# Antibody loops against a YabP/YqfC family sporulation protein

The target is a YabP/YqfC family sporulation protein from Eubacteriales.

Target sequence: MTQVHFYDQTCVHVDGYRQIVSFDTTQVLLRCKKNMLVIEGNALRIASFDEAEITVRGDIAAVRWKVEEAEKHA

Starting antibody Fv, each chain numbered sequentially: VH: QVQLVESGGGLVQPGRSLRLSCAASGFTFSSYIMHWVRQVPGKGLEWVSGILNLEDLAVYADFVKGRFTIARDNAKNSLFLQMNSLRAEDTALYYCAKLSRIGGRDYYAMDVWGQGTTVTVSS VL: AIQMTQSPSSLSASVGDRVTITCRTSQTIDSYLNWYQQKPGKAPKLLIYDASSLQSGVPSRFSGSGYGTDFTLTISSLQPEDFATYFCQQNYVQRAAFGQGTKVEIK

Here is the predicted structure of the unmutated complex.
Amino acid sequence: MTQVHFYDQTCVHVDGYRQIVSFDTTQVLLRCKKNMLVIEGNALRIASFDEAEITVRGDIAAVRWKVEEAEKHA
Amino acid sequence: QVQLVESGGGLVQPGRSLRLSCAASGFTFSSYIMHWVRQVPGKGLEWVSGILNLEDLAVYADFVKGRFTIARDNAKNSLFLQMNSLRAEDTALYYCAKLSRIGGRDYYAMDVWGQGTTVTVSS
Amino acid sequence: AIQMTQSPSSLSASVGDRVTITCRTSQTIDSYLNWYQQKPGKAPKLLIYDASSLQSGVPSRFSGSGYGTDFTLTISSLQPEDFATYFCQQNYVQRAAFGQGTKVEIK
């Protein structure tokens, strides 16, 4: 089970992620059991992480489940 | 084209240190998580370490036990493995590998590997 | 750590044979399993990702199946270029792990 905890607009703690798959200062992408979790903002940094928990600090704008984009066909 | 070229391997005595390098080209190096994987003679592949696309954020296999440090220099498109307190069991062919998004999907895997650099630890 | 066990460790087969390799994991990894092919003197090459999806450029004679803890790589009609060592790799958590390999040799 994935749990997301907001601490004001400056910190997000995620419990139950499986992989960090991409990270830059505006976006952290985490694979969880079912879907990708997206942490969006500015000046993002990973403050700490282990095998199941991660803390992201910065200017947090949003946390959302990413829906995989459907391929377009002619 | 995407290329990874390892260097810095050689013959060293137990207890000594060695620094491996991996030169990356053909992609935006700073956007990708990178790995070291080794192949021990007579055994299979062993994952050694991974580093996030920002410096100083790394994970290690349990057998490393603080002896190895992965690092990257994004300005120089370079990945490194500092290996200290080397032991005979560290003898292996060391590969760097790039974690990439596969098949236009939200699935990531090590799809591009270098040719490897050989480390031999013996008296 | 997730343990990966391949079976068999080696096999001998003829061109045209159907070859099956298994990989078992110490805990569920859902579908997050990759298969790699390695020829002597070469780096591993990704064949199959997410248990059953073929990597671009991989011939359709390769297929993968499985979910949870039991996974299978099948070569439907072995070709001369398929004599190699095959590795499974769990892609379920940050710390990757590989099986010990299965060497496919000419009979």
């Amino acid at each position: 089970m994935t749990q997301v905890h907001f601490y004001d607009q400056t910190c997000v703690h995620v419990d139950g992620y499986r992989q960090i798959v991409s990270f830059d200062t505006t976006q952290v992408l985490l694979r969880c059991k079912k879907n990708m979790l997206v942490i969006e903002g500015n000046a993002l940094r990973i403050a700490s992480f282990d095998e199941a928990e991660i803390t992201v600090r910065g200017d947090i704008a949003a946390v959302r489940w990413k829906v995989e984009e459907a391929e377009k066909h002619a | 084209q995407v290329q990874l070229v390892e260097s810095g391997g050689g013959l060293v005595q137990p207890g000594r240190s060695l620094r491996l390098s991996c030169a990356a080209s053909g992609f935006t190096f700073s956007s990708y998580i990178m790995h070291w994987v080794r192949q021990v003679p007579g055994k299979g592949l062993e994952w050694v370490s991974g580093i996030l696309n920002l410096e100083d954020l790394a994970v290690y296999a349990d057998f490393v036990k603080g002896r190895f440090t992965i690092a990257r220099d994004n300005a120089k498109n370079s990945l490194f493995l500092q290996m200290n307190s080397l032991r005979a069991e560290d003898t292996a062919l060391y590969y760097c590998a790039k974690l990439s998004r596969i098949g236009g999907r939200d699935y990531y895997a090590m799809d591009v590997w270098g040719q490897g650099t050989t480390v031999t630890v013996s008296s | 750590a997730i343990q990966m066990t391949q079976s068999p460790s080696s096999l001998s087969a003829s061109v045209g044979d159907r070859v099956t390799i298994t990989c078992r994991t110490s805990q569920t990894i859902d579908s997050y399993l990759n298969w790699y092919q390695q020829k002597p003197g070469k780096a591993p090459k990704l064949l199959i990702y997410d248990a059953s999806s073929l990597q671009s450029g991989v011939p359709s004679r390769f297929s993968g199946s499985g979910y949870g803890t039991d996974f299978t790589l099948t070569i439907s009609s072995l070709q001369p270029e398929d004599f190699a060592t095959y590795f499974c790799q769990q892609n379920y958590v940050q710390r990757a792990a590989f099986g010990q390999g299965t060497k496919v040799e000419i009979k």

All structures and outcomes here are computed predictions, and none has been tested by experiment.

## The loops around target Ile20 and Val21

The first mutant combines heavy I33T, L52F and Y108A, one in each heavy CDR, and is expected to reduce affinity. In the starting design, heavy Ile33 and Tyr108 rest on target Val21, Tyr108 also meets Met36, and heavy Leu52 lies against target Ile20 and Phe49. The mutant has no reliable pose, but shrinking Tyr108 to a methyl group plausibly uncovers hydrophobic surface. The starting design remains the running best.

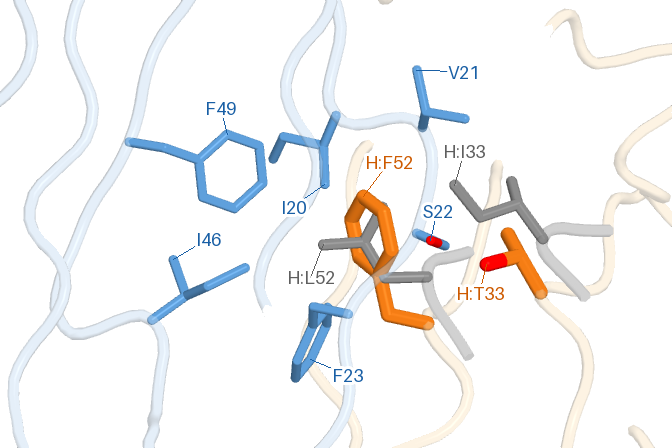
Heavy L52F and I33T near target Ile20, Val21 and Phe49, with old side chains gray, new ones orange and target residues blue. In every panel, a dashed line is a polar contact in that particular model; a bond that most other predictions lack is treated as absent in the text.

With heavy A58V in CDR-H2 and light Q94Y in CDR-L3, the modelled interaction gets much weaker. Heavy Ala58 only grazes target Phe49, whereas light Gln94 packs against target Ile20 and hydrogen-bonds to the backbone there and at Arg18. No dependable pose emerges. A rigid ring may be unable to reproduce the glutamine amide's reach to the strand.

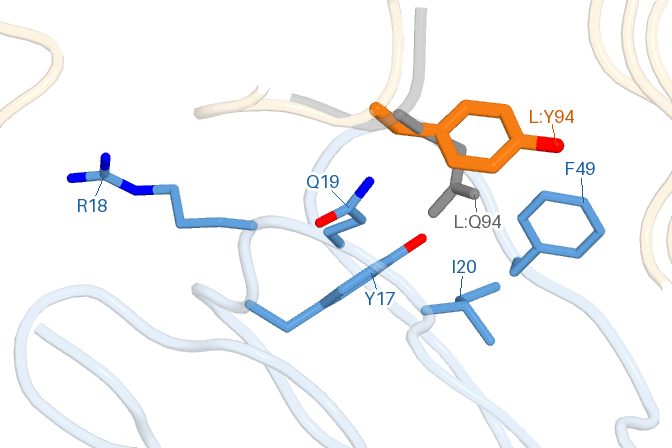
Light Q94Y beside target Arg18, Gln19 and Ile20.

Heavy A58F with light Q94V also greatly reduces predicted binding and leaves the pose uncertain. Valine is small, but its side chain cannot hydrogen-bond to target Ile20. Both pairs are consistent with a need for glutamine, although both also enlarge heavy Ala58, which could be a problem in itself.

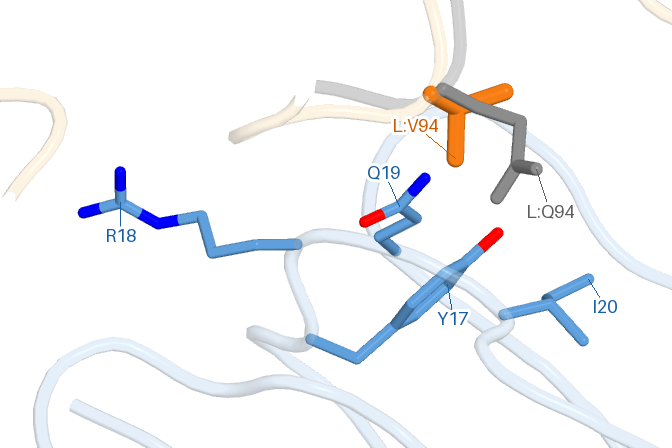
Light Q94V beside target Arg18, Gln19 and Ile20.

Next come heavy D106F and Y108E in CDR-H3, with light Y32F in CDR-L1. The modelled interface deteriorates sharply, and the antibody cannot be placed with confidence. Phenylalanine cannot keep the salt bridge from heavy Asp106 to target Lys66, and glutamate puts a charge where a ring covered target Val21 and Met36. Light Tyr32, which lies against target Arg31, loses only its hydroxyl.

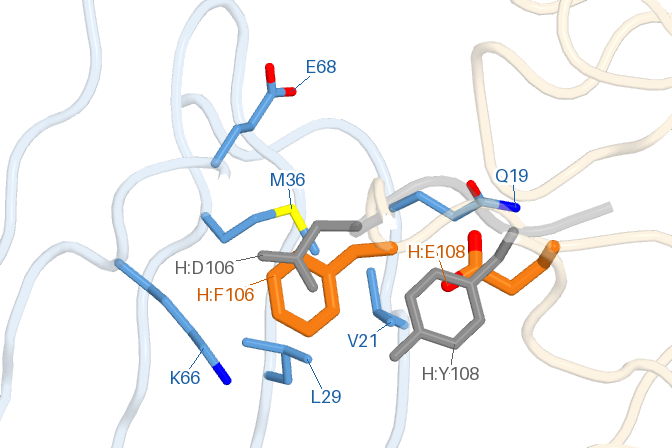
Heavy D106F and Y108E near target Val21, Met36 and Lys66.

## CDR-H2, CDR-L3 and their neighbours

Heavy L52F and E55Q in CDR-H2, together with heavy G103A in CDR-H3, are expected to enhance affinity greatly. Heavy Glu55 had no stable contact, but Gln55 settles against target Phe23, Arg45 and Ile46 and hydrogen-bonds to the Ile46 backbone. Unlike a carboxylate, a neutral amide can donate a hydrogen bond and is fairly easy to bury. Heavy Phe52 keeps leucine's partners, target Ile20 and Phe49, while heavy Ala103 makes no lasting contact. Gln55 is the likeliest contributor, though it is not tested alone. This mutant becomes the running best.

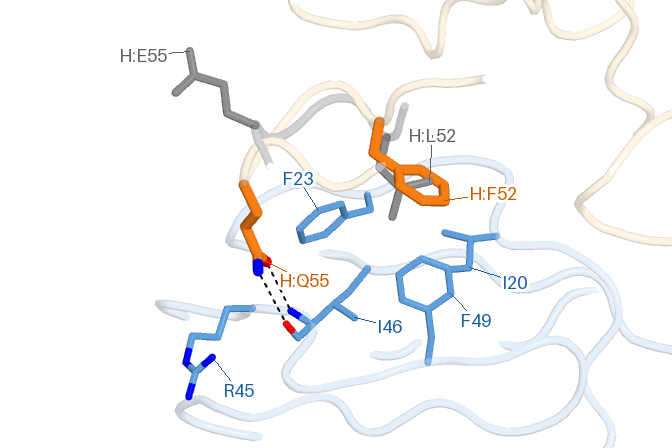
Heavy L52F and E55Q among target Ile20, Phe23, Arg45, Ile46 and Phe49.

The combination of heavy A103G with light Y92D and Q94F in CDR-L3 is predicted to be very harmful. Light Tyr92 packs against and hydrogen-bonds to target Arg18, and its backbone bonds to Arg31. Aspartate complements arginine's charge but lacks the ring's broad surface, and light Phe94 gives up the amide that reaches target Ile20. With no trustworthy pose, either loss remains a possible cause.

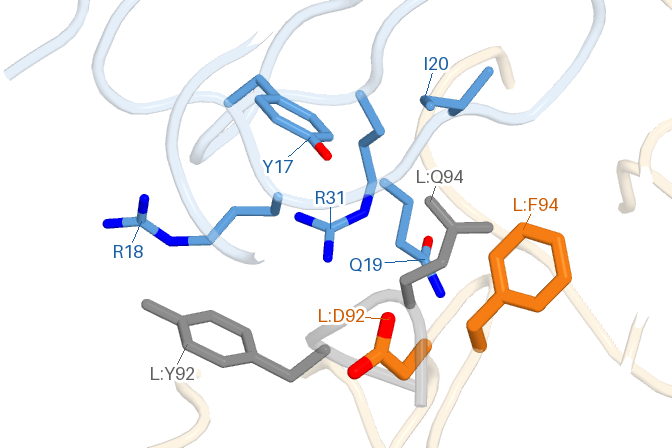
Light Q94F and Y92D, laid onto the earlier design's pose, near target Arg18, Ile20 and Arg31.

Heavy F52Y accompanies light D50F and S52T in CDR-L2 and light V93L in CDR-L3, and predicted binding is much reduced. Heavy Tyr52 keeps target Ile20 but trades Phe49 for Phe23. Light Leu93 loses valine's backbone hydrogen bond to target Gln19 and only skims the surface, while neither CDR-L2 position engages it. Heavy Asn53 also loses its bond to the target Phe23 backbone. A hydroxyl in a hydrophobic patch, or a disturbed CDR-L3, could account for the decline.

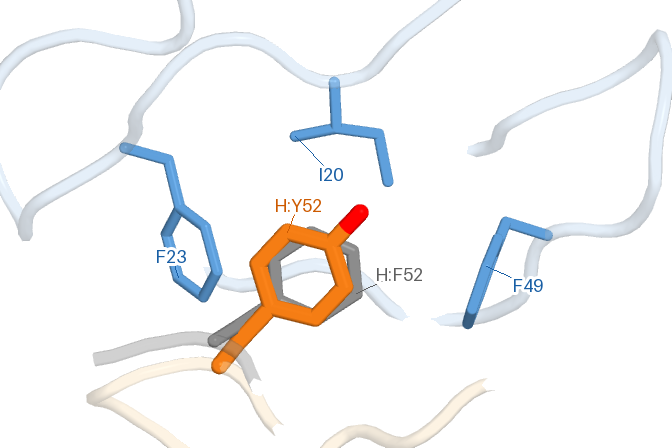
Heavy F52Y beside target Ile20, Phe23 and Phe49.

When heavy D56T in CDR-H2 is paired with heavy R105P in CDR-H3, the modelled interaction gets far weaker. Neither position has a steady contact before or after, and the only loss is the packing of heavy Gln55 on target Ile46. The contacts do not explain so large an effect, although proline may restrict the loop's shape.

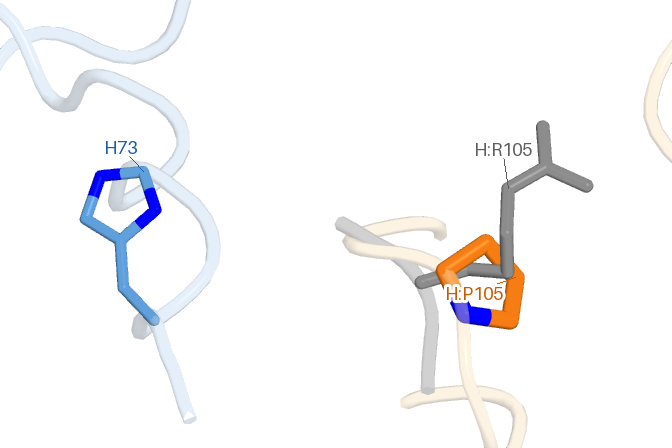
Heavy R105P with target His73.

Heavy Q55E with light Y92D is expected to reduce affinity severely. The first substitution restores the glutamate that found no partner near target Ile46, and the second removes the ring from target Arg18. No convincing pose results. Each new acid replaces a residue lying against a target arginine, so opposite charge alone appears to be a poor substitute for fit.

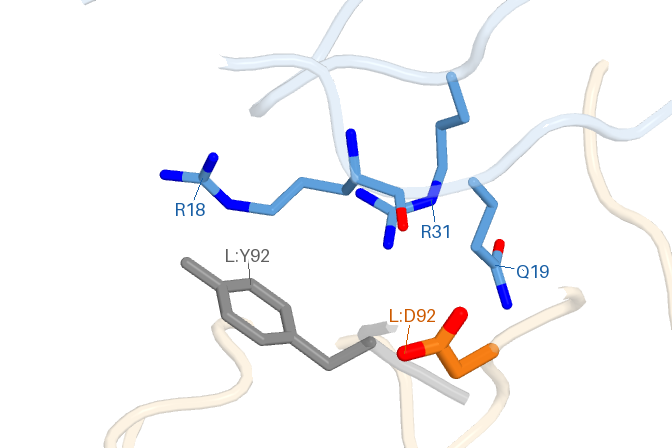
Light Y92D, laid onto the earlier design's pose, near target Arg18, Gln19 and Arg31.

For heavy Q55I and D106V with light S52N and Y92W, the modelled interface deteriorates greatly. Isoleucine cannot supply a side-chain hydrogen bond to target Ile46, valine cannot pair with target Lys66, and tryptophan changes the ring's size and polar group at target Arg18. Light Ser52 had no stable contact to lose. The pose is too uncertain to separate these effects.

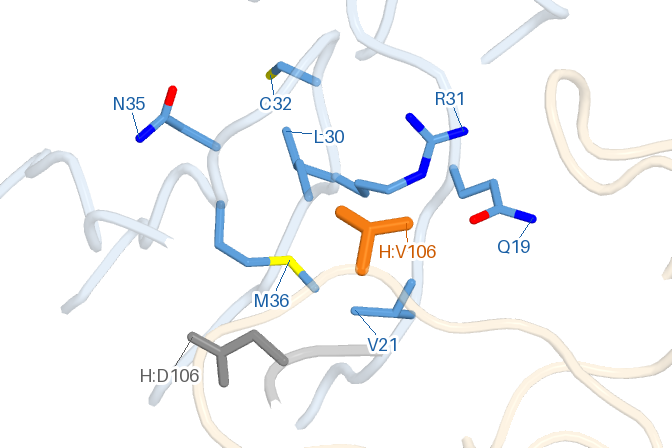
Heavy D106V, laid onto the earlier design's pose, near target Val21, Arg31 and Met36.

Heavy Y107R in CDR-H3 and light N91V in CDR-L3 are together predicted to be harmful. Light Asn91 hydrogen-bonds to target Gln19 through both side chain and backbone, and to Arg31 through its backbone. Valine retains only the backbone bond to Gln19. Heavy position 107 has no steady partner either way. The antibody shifts and rearranges its heavy-chain contacts, suggesting that the asparagine helps position it.

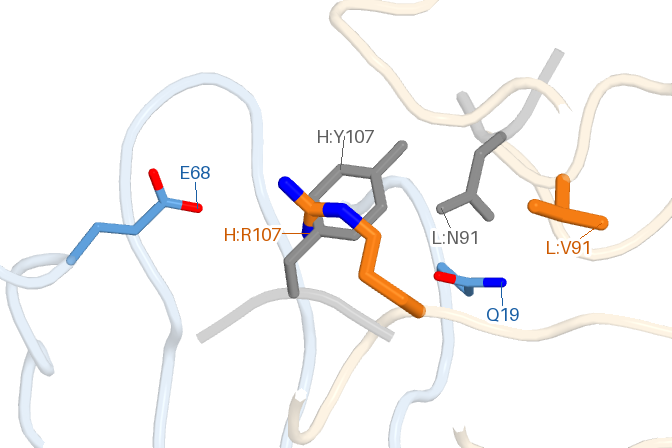
Light N91V and heavy Y107R with target Gln19 and Glu68.

Predicted binding falls steeply with heavy F52L and Q55G. Heavy Leu52 holds target Ile20 but no longer reaches Phe49, and heavy Gly55 loses all of glutamine's contacts with target Phe23, Arg45 and Ile46. New packing of heavy Asn53 on Phe23 evidently does not compensate. The result supports keeping Phe52 and Gln55 as a pair, without showing how much each gives.

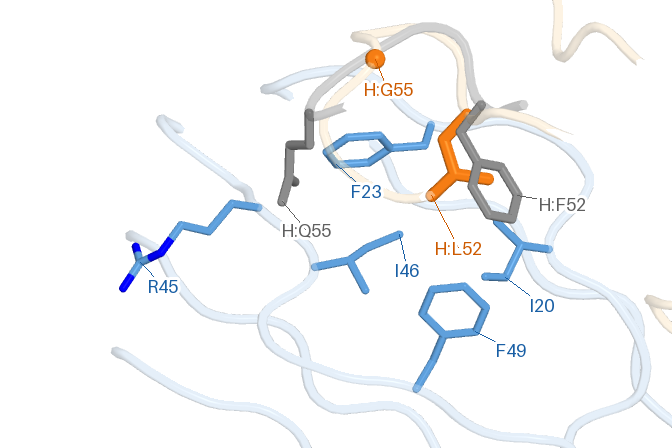
Heavy F52L and Q55G among target Ile20, Phe23, Ile46 and Phe49.

## The flanks at target Phe23, Arg31 and Lys66

With heavy L54F in CDR-H2 and light D30Y in CDR-L1, the modelled interaction gets stronger. Heavy Phe54 presents a larger, flatter face to leucine's partners, target Phe23 and Asp24. Light Tyr30 exchanges a salt bridge with target Lys33 for packing along Lys33 and Lys34, whose long hydrocarbon stems can support a ring. Nearby, light Tyr32 gains a hydrogen bond to the Lys34 backbone. The added packing seems to outweigh several losses, including heavy Ile33 on target Val21, heavy Phe52 on Phe49 and the heavy Asn53 bond to Phe23. Both substitutions enter the running best.

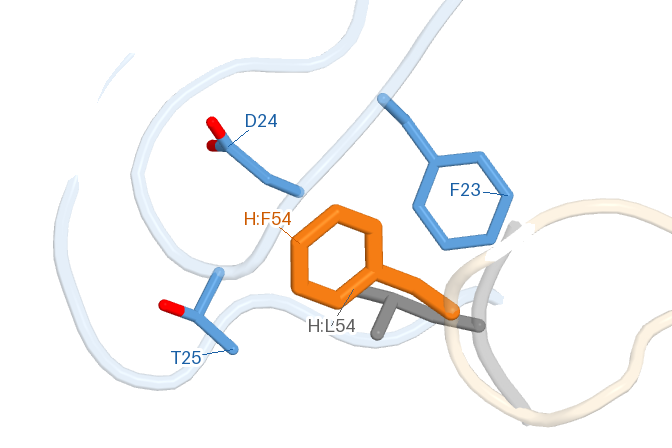
Heavy L54F beside target Phe23, Asp24 and Thr25.

Heavy A103G, R105S and Y107K in CDR-H3, plus light A96L in CDR-L3, are predicted to be helpful. Heavy Ser105 touches target Lys66, where arginine had no steady contact and would bring a like charge. Heavy Gly103 and Lys107 stay free of the target, and light Leu96 just brushes target Gln19. The unchanged heavy Asp106 moves its salt bridge from target Lys66 to Arg31, adds a backbone hydrogen bond there and packs on Met36. The benefit may therefore come from repositioning the loop. All four substitutions are carried forward.

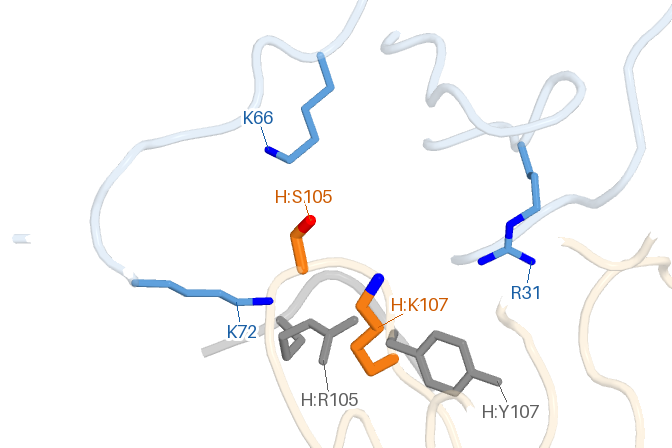
Heavy R105S and Y107K near target Arg31, Lys66 and Lys72.

Heavy S105G with light R95K in CDR-L3 leaves predicted binding essentially unchanged. Glycine drops the contact with target Lys66, while lysine preserves arginine's salt bridge to target Glu51. The serine contact thus looks dispensable, and either positive side chain seems to serve at light position 95. The running best is retained.

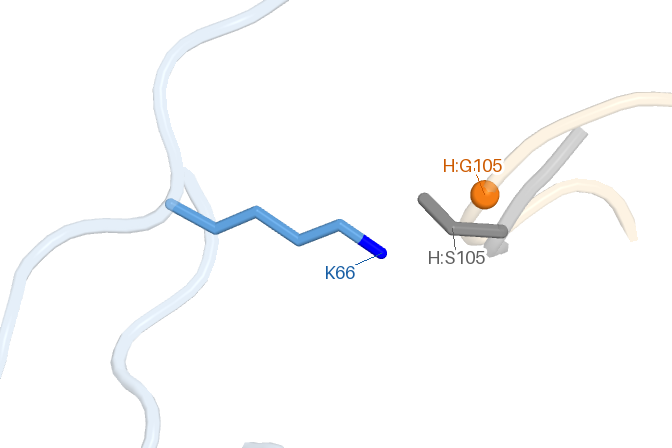
Heavy S105G beside target Lys66.

Combining heavy S105T and Y108L with light Y32F and Y92T is expected to reduce affinity greatly. Heavy Tyr108 covers target Val21, light Tyr32 packs against and hydrogen-bonds to Arg31, and light Tyr92 now spans Arg18, Arg31 and Lys33. Two rings and a hydroxyl disappear at once, and no reliable pose remains. These losses seem more important than the extra methyl on heavy residue 105, beside target Lys66.

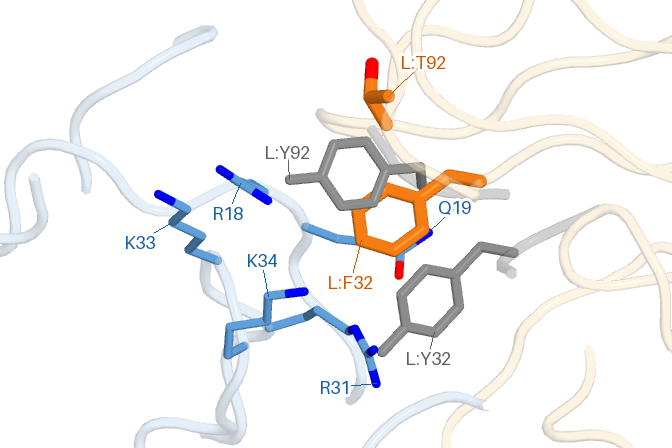
Light Y92T and Y32F near target Arg18, Arg31, Lys33 and Lys34.

The modelled interface deteriorates with heavy D106Y and light Y32D and L96H. Heavy Tyr106 packs on target Leu29, Met36 and Lys66 but gives up aspartate's bonds to Arg31. Light Asp32 takes over that salt bridge at the expense of tyrosine's packing, and light Asn91 loses its backbone bond to Arg31. Light His96, like leucine, scarcely reaches target Gln19. Arg31 apparently prefers the acid on the heavy chain and the ring on the light.

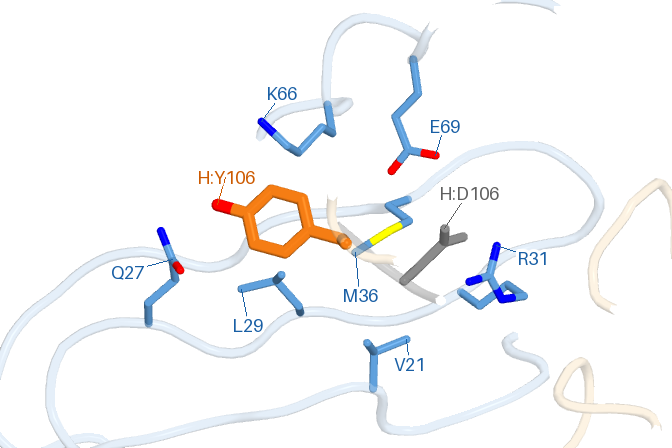
Heavy D106Y near target Leu29, Arg31, Met36 and Lys66.

Heavy F52L and F54P with light Y92D and R95Q make the modelled interaction much weaker, with no credible pose. The heavy substitutions remove rings from around target Phe23, and proline also constrains CDR-H2. Light Asp92 lacks the surface that covered target Arg18, Arg31 and Lys33, while light Gln95 cannot form a salt bridge with Glu51. Any of these could contribute.

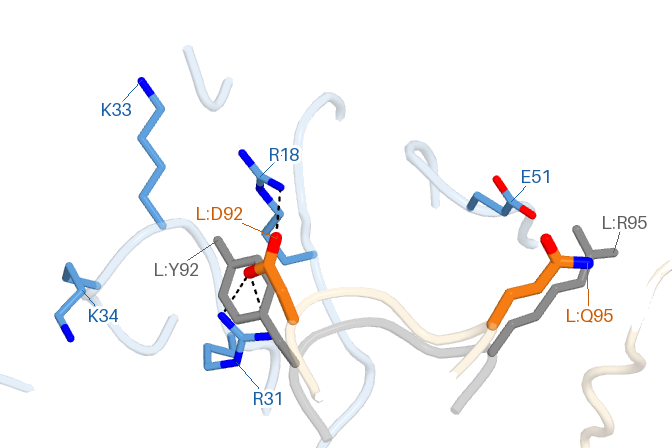
Light Y92D and R95Q near target Arg18, Arg31, Lys33 and Glu51.

## The complete interface

The best design overall carries heavy L52F, L54F, E55Q, R105S and Y107K with light D30Y and A96L. Its interface is modelled with confidence, and its predicted binding is greatly improved over the start.

Final sequence: VH: QVQLVESGGGLVQPGRSLRLSCAASGFTFSSYIMHWVRQVPGKGLEWVSGIFNFQDLAVYADFVKGRFTIARDNAKNSLFLQMNSLRAEDTALYYCAKLSRIGGSDKYAMDVWGQGTTVTVSS VL: AIQMTQSPSSLSASVGDRVTITCRTSQTIYSYLNWYQQKPGKAPKLLIYDASSLQSGVPSRFSGSGYGTDFTLTISSLQPEDFATYFCQQNYVQRLAFGQGTKVEIK

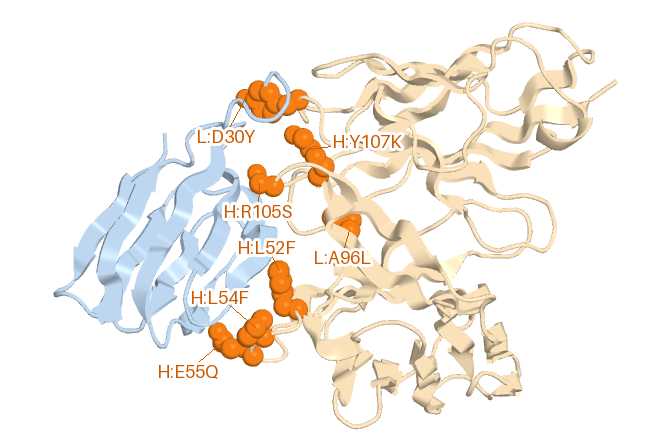
The final complex, with the target pale blue, the antibody pale orange and side chains that differ from the start as orange spheres.

Because every mutant changes several residues, preferences at single positions are inferences. On the hydrophobic patch of target Ile20, Phe23, Ile46 and Phe49, the predictions favor phenylalanine at heavy 52 and 54, supported by heavy Leu57 and Val59, with heavy Gln55 bonding to the Ile46 backbone. Target Val21 is best covered by heavy Tyr108.

Along target Arg18 to Ile20, they favor hydrogen bonds from the amides of light Asn91 and Gln94 and the backbone of light Val93. The basic stretch from target Arg31 to Lys34, together with Arg18, suits tyrosines at light 30, 32 and 92. Charge appears useful at particular sites: an acid at heavy 106 for target Arg31, and arginine or lysine at light 95 for target Glu51.

The predictions argue against trading the tyrosines for acids or smaller side chains, replacing the amides with hydrophobic groups, and introducing proline at heavy 54 or 105.